# A minibinder against UPF0102 protein ELI_05985

We start with an 87-residue minibinder that lays its third strand along a strand of the target and rests its second helix on the neighboring surface. The target is UPF0102 protein ELI_05985, from Erythrobacter litoralis. Every structure and binding effect here is computed, and none has been measured.

Here is the target: MKRQIAERSGRDGERRAALWLRAKGWSILAQRVKTPRGEIDLVAKRGKLVAFVEVKWRKTRAELDHAIDEYRLSRVAAAAEAIAHDYAQDGEDYRIDVILLAPGSFPRHIANAWQP

And here is the starting design: MDEALEEIVEILEKYKKEGVRYRVSPVREGNIVEVSIILFYEGKRTSIDLFYDVNDPDAKKRVGRILKSAIRLFMVALPEEYDYEEE

A model of the two together, with the target as the first chain:
């Protein structure tokens, strides 16, 4: 019958994160942005602030409090730096955010997750 | 077709002359347009989803800037950095 493909899990997470951000007043600018330094899941903007967003699934609600992979965030930050001027214009700032998803829970939005 | 989507198509057609093949699929939900783009170049493939509000006066300029940058990066990227092109 209808069988939706398990690989949709990553895309479903990005879609859920995008809907959550829109509900919080963010505009989504792009998704699945590849750069020479890595891939960025989602780019959102609110006012003069651009967020480059990493979306992560956790297996359980309890794991929403687990530490964020610093190496992964450093890769996202490097990717964002490579393209930031295309998204954040003069007078605008950017930052790296994380959205954590878990079954049966509201998303957890960690603002400014990368501070070198 | 709104100006932002026209700009996207114009950019894609320009790069088609340089050997970039593409598929573009716009979907509109209210004032928000989602444009899913798949690019193919020299045996590699990539995709990007762009979004804009039809009422945003900066939409055309922003999507154009983002797309040109994405295509240029894709064209110079090594094959192992992107998926293989499907036939």
């Amino acid at each position: 019958m209808k069988r939706q493909i398990a690989e949709r899990s990553g895309r479903d997470g990005e879609r859920r994160a995008a809907l959550w951000l829109r509900a919080k007043g963010w505009s989504i600018l792009a998704q699945r942005v590849k750069t020479p330094r890595g891939e960025i899941d989602l780019v959102a903007k609110r006012g003069k602030l651009v967020a480059f967003v990493e979306v992560k699934w956790r297996k359980t609600r309890a794991e929403l409090d687990h530490a964020i992979d610093e190496y992964r965030l450093s890769r996202v930050a490097a990717a964002a730096e490579a393209i930031a001027h295309d998204y954040a214009q003069d007078g605008e700032d950017y930052r790296i955010d994380v959205i954590l998803l878990a079954p049966g829970s509201f998303p957890r939005h960690i603002a400014n997750a990368w501070q070198p | 077709m709104d100006e932002a989507l026209e700009e996207i198509v114009e950019i894609l057609e320009k790069y088609k002359k340089e050997g970039v093949r593409y598929r573009v699929s716009p979907v509109r939900e209210g004032n928000i347009v989602e444009v899913s783009i798949i690019l193919f170049y020299e045996g590699k493939r990539t995709s990007i989803d762009l979004f804009y509000d039809v009422n945003d006066p900066d939409a055309k300029k922003r999507v154009g800037r983002i797309l040109k940058s994405a295509i240029r990066l894709f064209m110079v990227a090594l094959p192992e950095e992107y998926d293989y092109e499907e036939e």

On the binder's strand, Asp49 and Phe51 make backbone hydrogen bonds with target Gln31 and Leu29, respectively. Phe51 also covers target Ile28 through Gln31, and binder Ile48 meets target Val33. On the binder's helix, Arg62 leans on target Leu29, Ile66 on target Tyr87 and Leu73 on target Pro36, while Arg65 and Ser69 hydrogen-bond to target Asp86. From a loop, binder Tyr82 reaches target Lys34.

All mutations are in the binder, and each design is built on and compared with the best so far, which we call the template.

1. We begin with I66M and P79L. Ile66 rests on target Tyr87, while Pro79, in a loop, has no lasting target contact. Grafting the pair onto the template greatly improves its predicted grip. Met66 touches both target Tyr87 and Leu29, whereas Leu79 finds no steady partner. Flexible methionine plausibly bridges the two hydrophobic side chains, though we cannot separate the mutations. Both are carried forward.

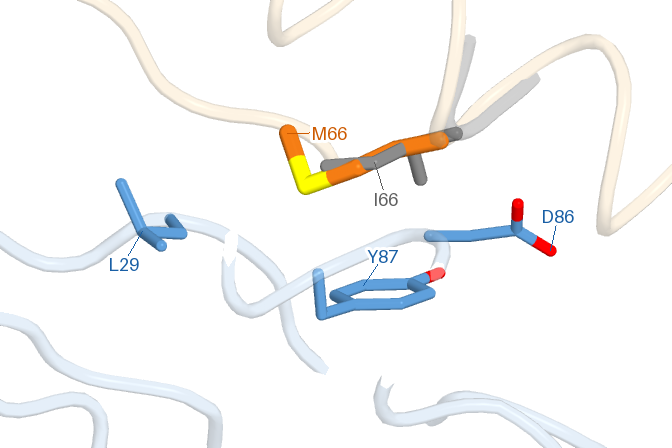
I66M near target Leu29, Asp86 and Tyr87, with the old side chain gray, the new one orange and target residues blue. Each close-up shows one of several predicted models, with close polar atoms joined by dashes; the text goes by what most predictions agree on, which may be fewer bonds.

2. Next come A70Q on the helix and E81D in the loop, where neither original residue steadily touches the target. Predicted binding with this pair improves. Gln70 hydrogen-bonds to the backbone of target Lys34 and lies against target Tyr87, while Asp81 stays out of contact. The amide's reach is the likelier explanation, although it is not tested alone. Both mutations join the template.

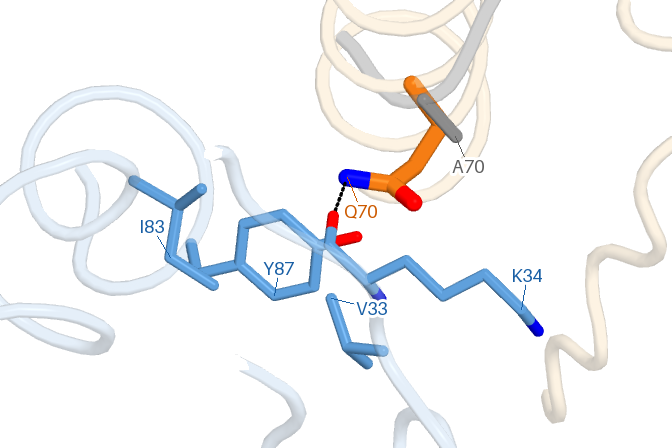
A70Q with target Val33, Lys34, Ile83 and Tyr87.

3. Now take D49E with Q70A. Asp49 pairs with target Gln31, and Gln70 contacts target Lys34 and Tyr87. In silico, affinity declines sharply relative to the template. The binder has no reliable placement, so we cannot read new contacts. Alanine cannot supply glutamine's side-chain hydrogen bond, which may account for part of the loss, and the longer acid at 49 may add to it.

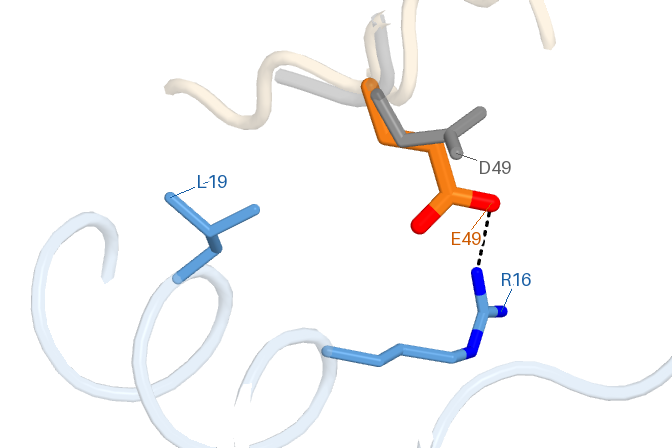
D49E, with the old binder laid onto the new pose, beside target Arg16 and Leu19.

4. K61E and R62Q change two positive charges on the helix. Lys61 forms a salt bridge with target Asp90; Arg62 forms one with target Glu92 and contacts target Leu29, Lys45, Tyr87 and Gln89. After these mutations, the binder is expected to lose affinity. Gln62 hydrogen-bonds to target Lys45 and the Tyr87 backbone, but Glu61 only grazes target Gln89. Both salt bridges are gone, suggesting that this acidic loop prefers positive partners.

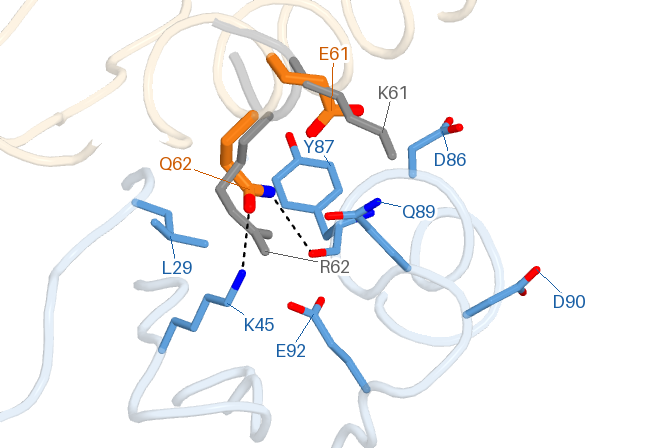
R62Q and K61E with target Leu29, Lys45, Tyr87, Asp90 and Glu92.

5. Consider S47Q with M66Y. Ser47, on the strand, brushes target Lys34, and Met66 spans target Leu29 and Tyr87. Applied to the template, the pair strongly disfavors predicted binding. No dependable arrangement of the complex emerges. A rigid ring may not fit where methionine does, though Gln47 could also contribute.

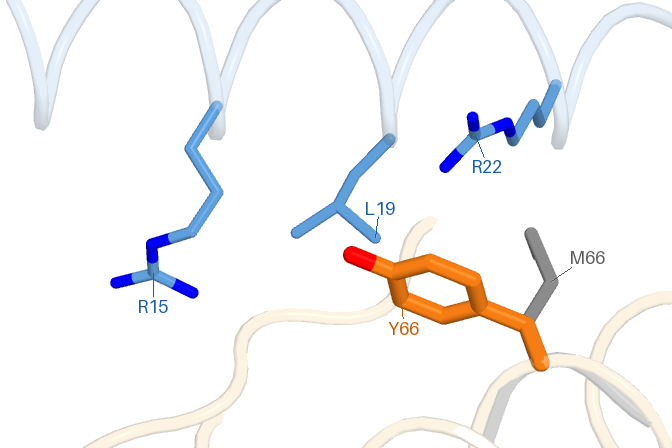
M66Y, with the old binder laid onto the new pose, beside target Arg15, Leu19 and Arg22.

6. S47D changes only that serine beside target Lys34. If we apply it, predicted binding stays about flat. Asp47 still just skims the lysine, so the opposite charges apparently gain little. Elsewhere, binder Asp49 gains a salt bridge with target Arg32, while binder Arg65 lets go of target His85 and Gln89. We keep the template.

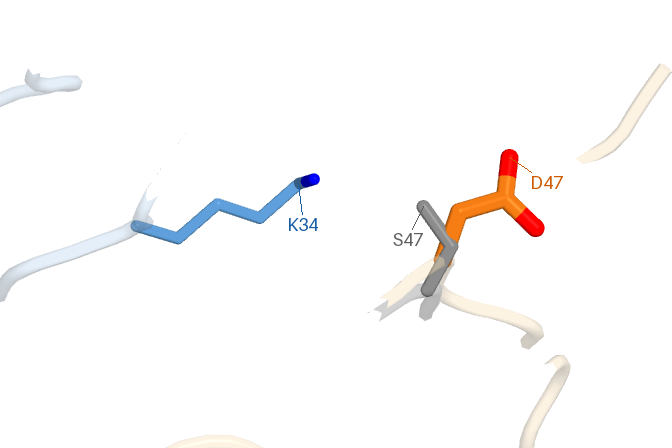
S47D beside target Lys34.

7. Now we combine L50Y and Q70Y. Leu50, on the strand, lightly touches target Leu29 and Ala30, while Gln70 bonds to the target's Lys34 backbone. Grafting these onto the template loosens its modelled grip. The binder shifts: Tyr50 meets target Ala30, and Tyr70 touches Lys34 without the hydrogen bond. Binder Arg62 also loses its bond to target Tyr87. The added bulk may push the binder out of position.

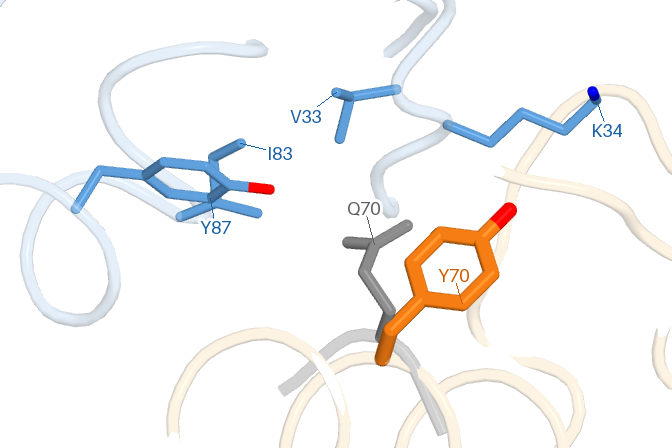
Q70Y with target Val33, Lys34, Ile83 and Tyr87.

8. L50A shortens the same leucine, with its faint contacts to target Leu29 and Ala30. Predicted binding with L50A worsens greatly, and the binder cannot be placed with confidence. Such light contacts do not explain so large an effect. Leucine may instead support the binder's own core, holding strand and helix in position.

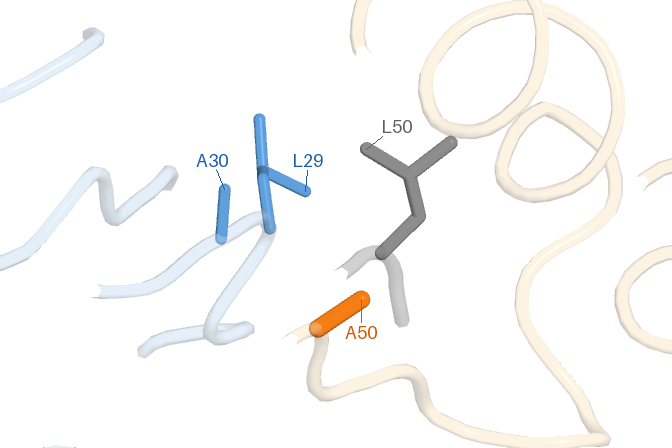
L50A beside target Leu29 and Ala30.

9. Here Q70Y comes with Y82N. Gln70 contacts target Lys34 and Tyr87, and in the template Tyr82 rests on target Pro36. In silico, affinity is on par with the template, which we retain. Asn82 has no steady contact, but Tyr70 lies against target Val33 and Lys34 and keeps the backbone hydrogen bond. Tyrosine therefore seems acceptable here, casting suspicion on L50Y in design 7.

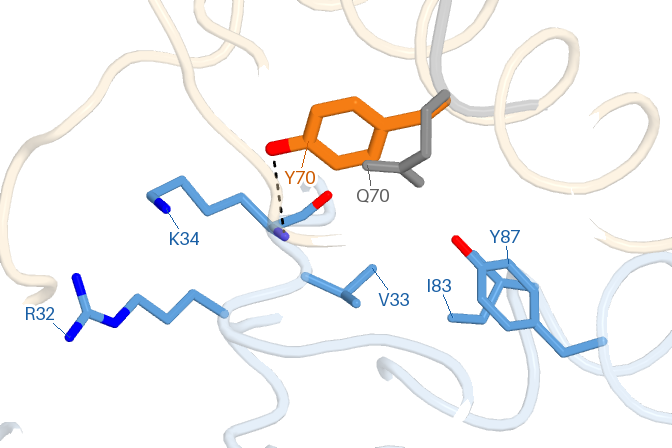
Q70Y with target Arg32, Val33, Lys34, Ile83 and Tyr87.

10. L50Y and F51L alter neighbors on the strand. Leu50 grazes target Leu29 and Ala30, and Phe51 covers target Ile28 through Gln31. After both mutations, the binder shows a large predicted loss in affinity. It shifts, with Tyr50 against Ala30, and Leu51 keeps its backbone bond but stops packing against Leu29 and Ala30. Both designs containing Tyr50 move, which again suggests crowding, though Leu51 may deepen the loss.

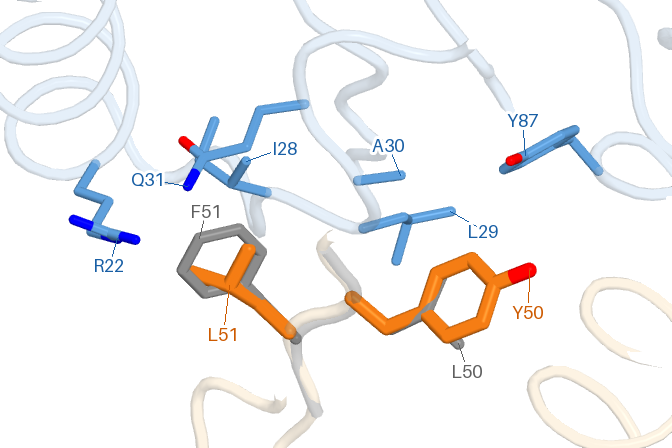
F51L and L50Y with target Ile28, Leu29, Ala30, Gln31 and Tyr87.

11. Back on the helix, we have R65Q and S69H. Arg65 bonds to the target's His85 backbone, touches its Gln89 and forms a salt bridge with its Asp90; Ser69 hydrogen-bonds to target Asp86. Applied to the template, these mutations heavily disfavor computed binding. The resulting placement is too uncertain to interpret. Histidine may be too large for serine's close approach to Asp86, but its effect is not isolated.

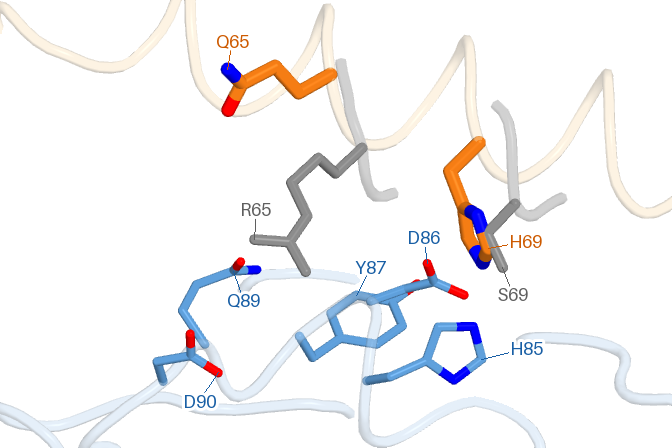
S69H and R65Q with target His85, Asp86, Tyr87, Gln89 and Asp90.

12. L73H replaces the helix leucine that sits against target Pro36. If we make this mutation, binding is expected to stay level. His73 still meets Pro36, and binder Asp49 gains polar contacts with target Gln31 and Arg32. The proline seems to accept either a ring or an aliphatic neighbor. The template keeps leucine.

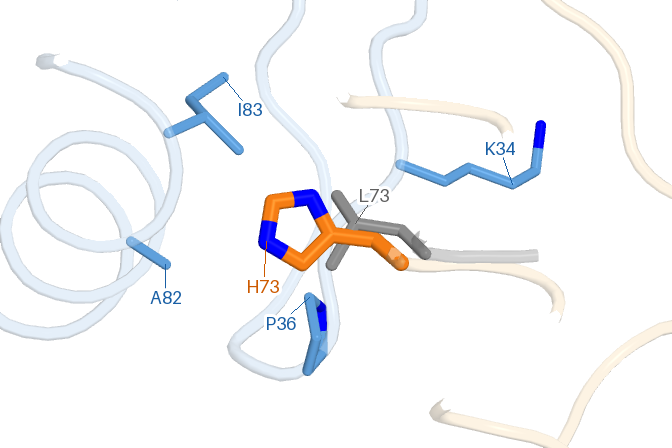
L73H with target Lys34, Pro36, Ala82 and Ile83.

13. Next are E34P and I48L. Binder Glu34, on the second strand, hydrogen-bonds to target Gln31, while Ile48 has no steady contact in this template. Grafting them on leaves the predicted grip essentially unchanged. Pro34 loses the hydrogen bond, and Leu48 brushes target Val33 and Tyr87. That bond may be dispensable, or offset by gains such as binder Arg65 pairing with target Asp86. Neither mutation is kept.

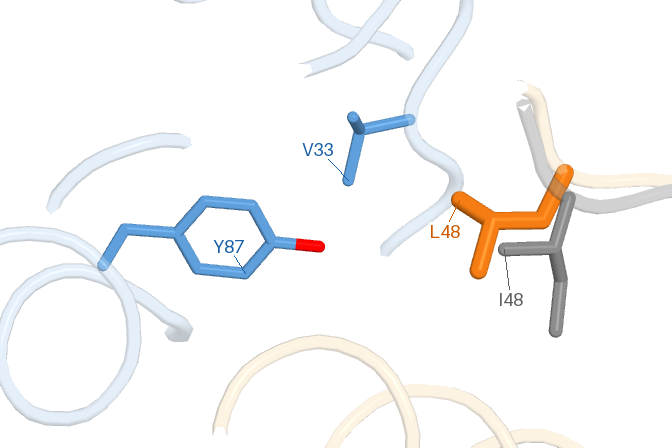
I48L beside target Val33 and Tyr87.

14. Take R65N with Y82L. Arg65 contacts target His85, Gln89 and Asp90, and Tyr82 contacts target Pro36. Modelled binding with this pair worsens. Asn65 rests only against target Asp86, and Leu82 has no lasting partner. Giving up contacts at both sites may add up, although we cannot assign the cost to either.

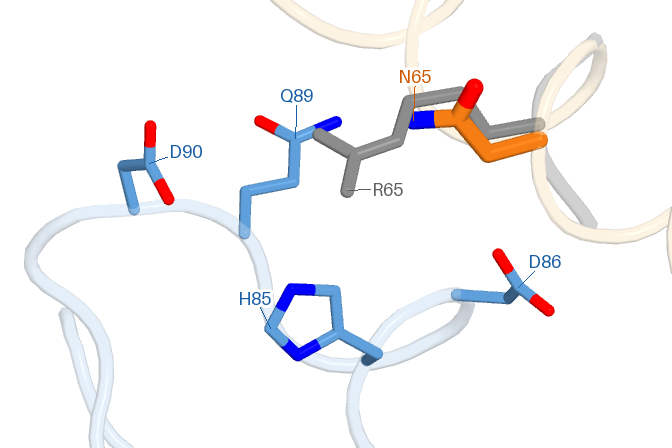
R65N with target His85, Asp86, Gln89 and Asp90.

15. F51V replaces the ring lying across target Ile28 through Gln31. In silico, this variant's affinity roughly matches the template's. Val51 touches the same stretch and keeps the backbone bond to target Leu29. Valine suits strands, and it apparently covers enough of this surface without a ring. The template stays as it is.

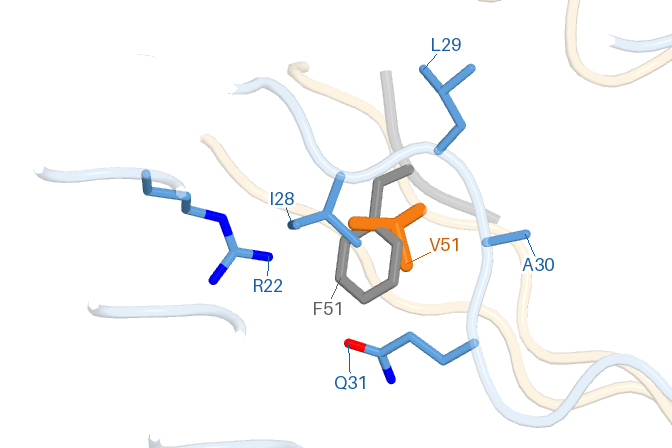
F51V with target Arg22, Ile28, Leu29, Ala30 and Gln31.

16. Now we pair T46D with R62H. Thr46, on the strand, grazes target Lys34, while Arg62 contacts target Leu29, Lys45, Tyr87, Gln89 and Glu92. After these mutations, the binder shows a steep loss in computed affinity. It finds no trustworthy position on the target. Shorter, mostly neutral histidine probably cannot replace arginine's reach and charge, though Asp46 may share responsibility.

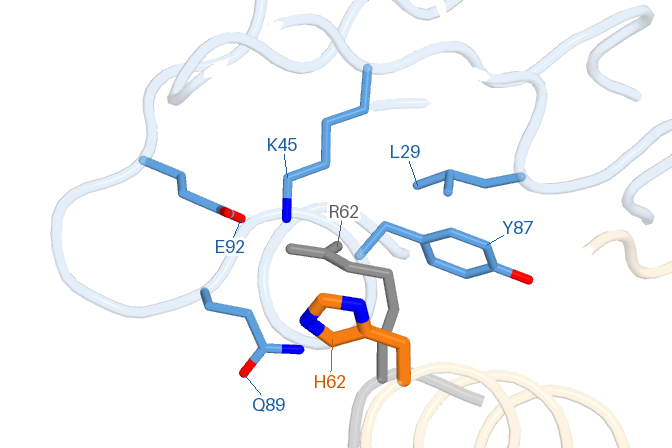
R62H with target Leu29, Lys45, Tyr87, Gln89 and Glu92.

17. R65Y changes just the arginine that contacts target His85, Gln89 and Asp90. Applied to the template, it is predicted to be about neutral, and we do not keep it. Tyr65 only skims target Asp86 and Gln89, while binder Ser47 and Leu79 gain contacts with target Lys34. Arginine's contacts thus appear replaceable, so their loss alone is unlikely to explain designs 11 and 14.

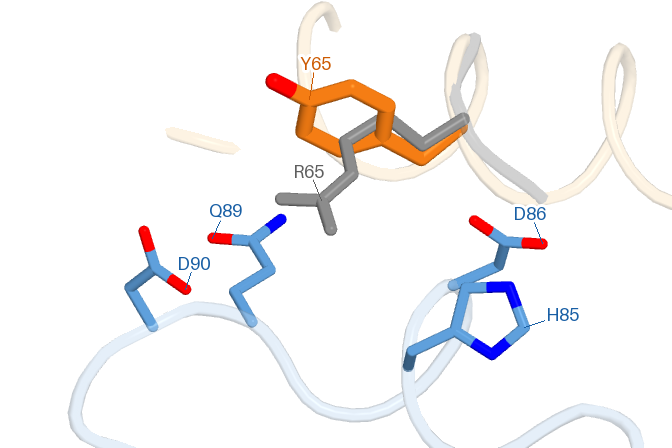
R65Y with target His85, Asp86, Gln89 and Asp90.

18. D49S and F51Y change the strand residues that pair with and lie against target Gln31 and Leu29. If both are applied, predicted binding goes down. The backbone bonds survive and Tyr51 adds a hydrogen bond to Gln31, but Ser49 no longer packs against Gln31, and Tyr51 leaves target Ala30. The lost packing may outweigh the new bond, with either mutation contributing.

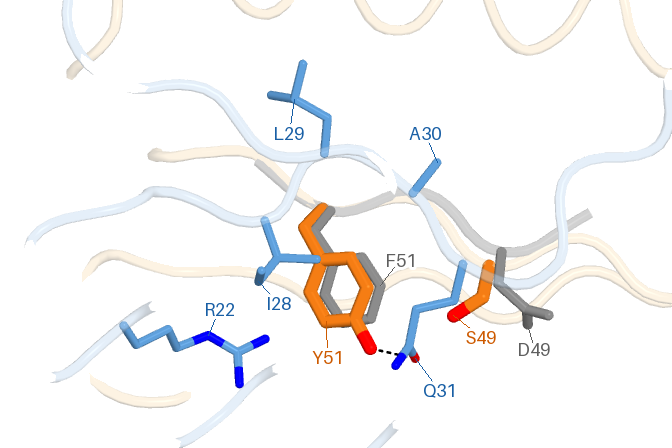
F51Y and D49S with target Arg22, Ile28, Leu29, Ala30 and Gln31.

19. F74L changes a helix residue with no steady target contact. Grafting it onto the template improves the predicted grip. Leu74 makes no steady contact either, but binder Ser47 now hydrogen-bonds to target Lys34, binder Ile48 meets target Val33, and binder Leu79 meets Lys34, while binder Tyr82 leaves target Pro36. The effect is presumably indirect, perhaps because a smaller side chain lets helix and strand settle differently. We carry F74L forward.

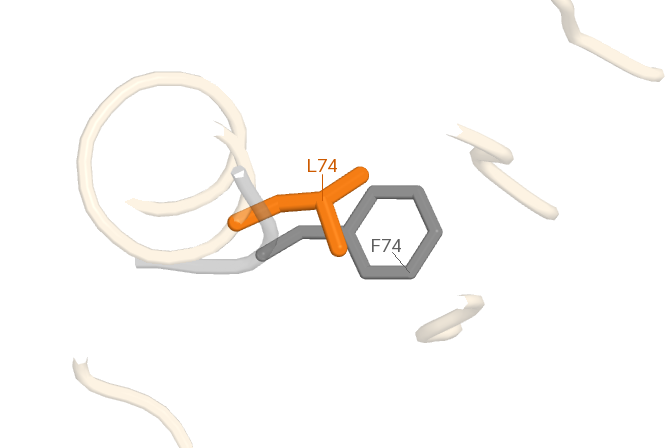
F74L, with no target residue close enough to be drawn.

The best design overall is therefore design 19, which carries I66M, A70Q, F74L, P79L and E81D. Its interface is modelled with confidence, and its predicted binding is far better than that of the starting design.

Here is its sequence: MDEALEEIVEILEKYKKEGVRYRVSPVREGNIVEVSIILFYEGKRTSIDLFYDVNDPDAKKRVGRMLKSQIRLLMVALLEDYDYEEE

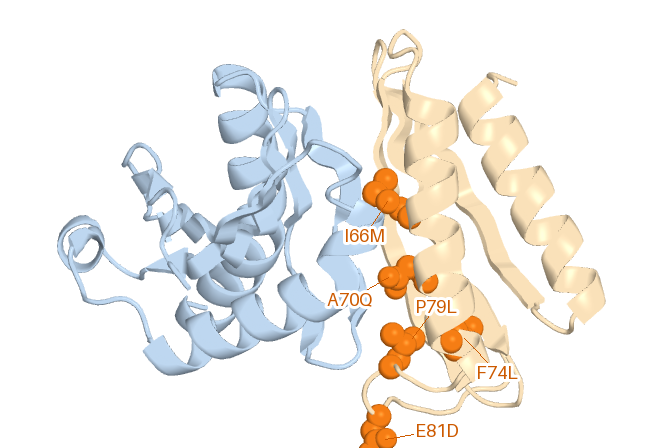
The whole final complex, with the target pale blue, the binder pale orange and side chains that differ from the start as orange spheres.

So what does this target want? The predictions favor a binder strand whose positions 49 and 51 pair with the backbone of target Gln31 and Leu29. Aspartate is the best-supported choice at 49, and either phenylalanine or valine serves at 51. They also favor leucine at 50 and 74, probably for shaping the binder itself.

On the binder's helix, they favor a flexible hydrophobic residue at 66, spanning target Leu29 and Tyr87, and a hydrogen-bond donor at 70 long enough to reach the target's Lys34 backbone. They also favor positive charge facing the target's acidic loop, notably Arg62 against target Glu92, and a small polar residue at 69 for target Asp86. These helix preferences all rest on paired mutations. Binder positions 47, 65 and 73 each tolerate the single substitution tried there.

The predictions argue most directly against shrinking position 50 to alanine. With less certainty about the individual mutation, they also argue against bulky rings at 50, 66 or 69, shorter replacements for Arg62, and glutamate or serine at 49.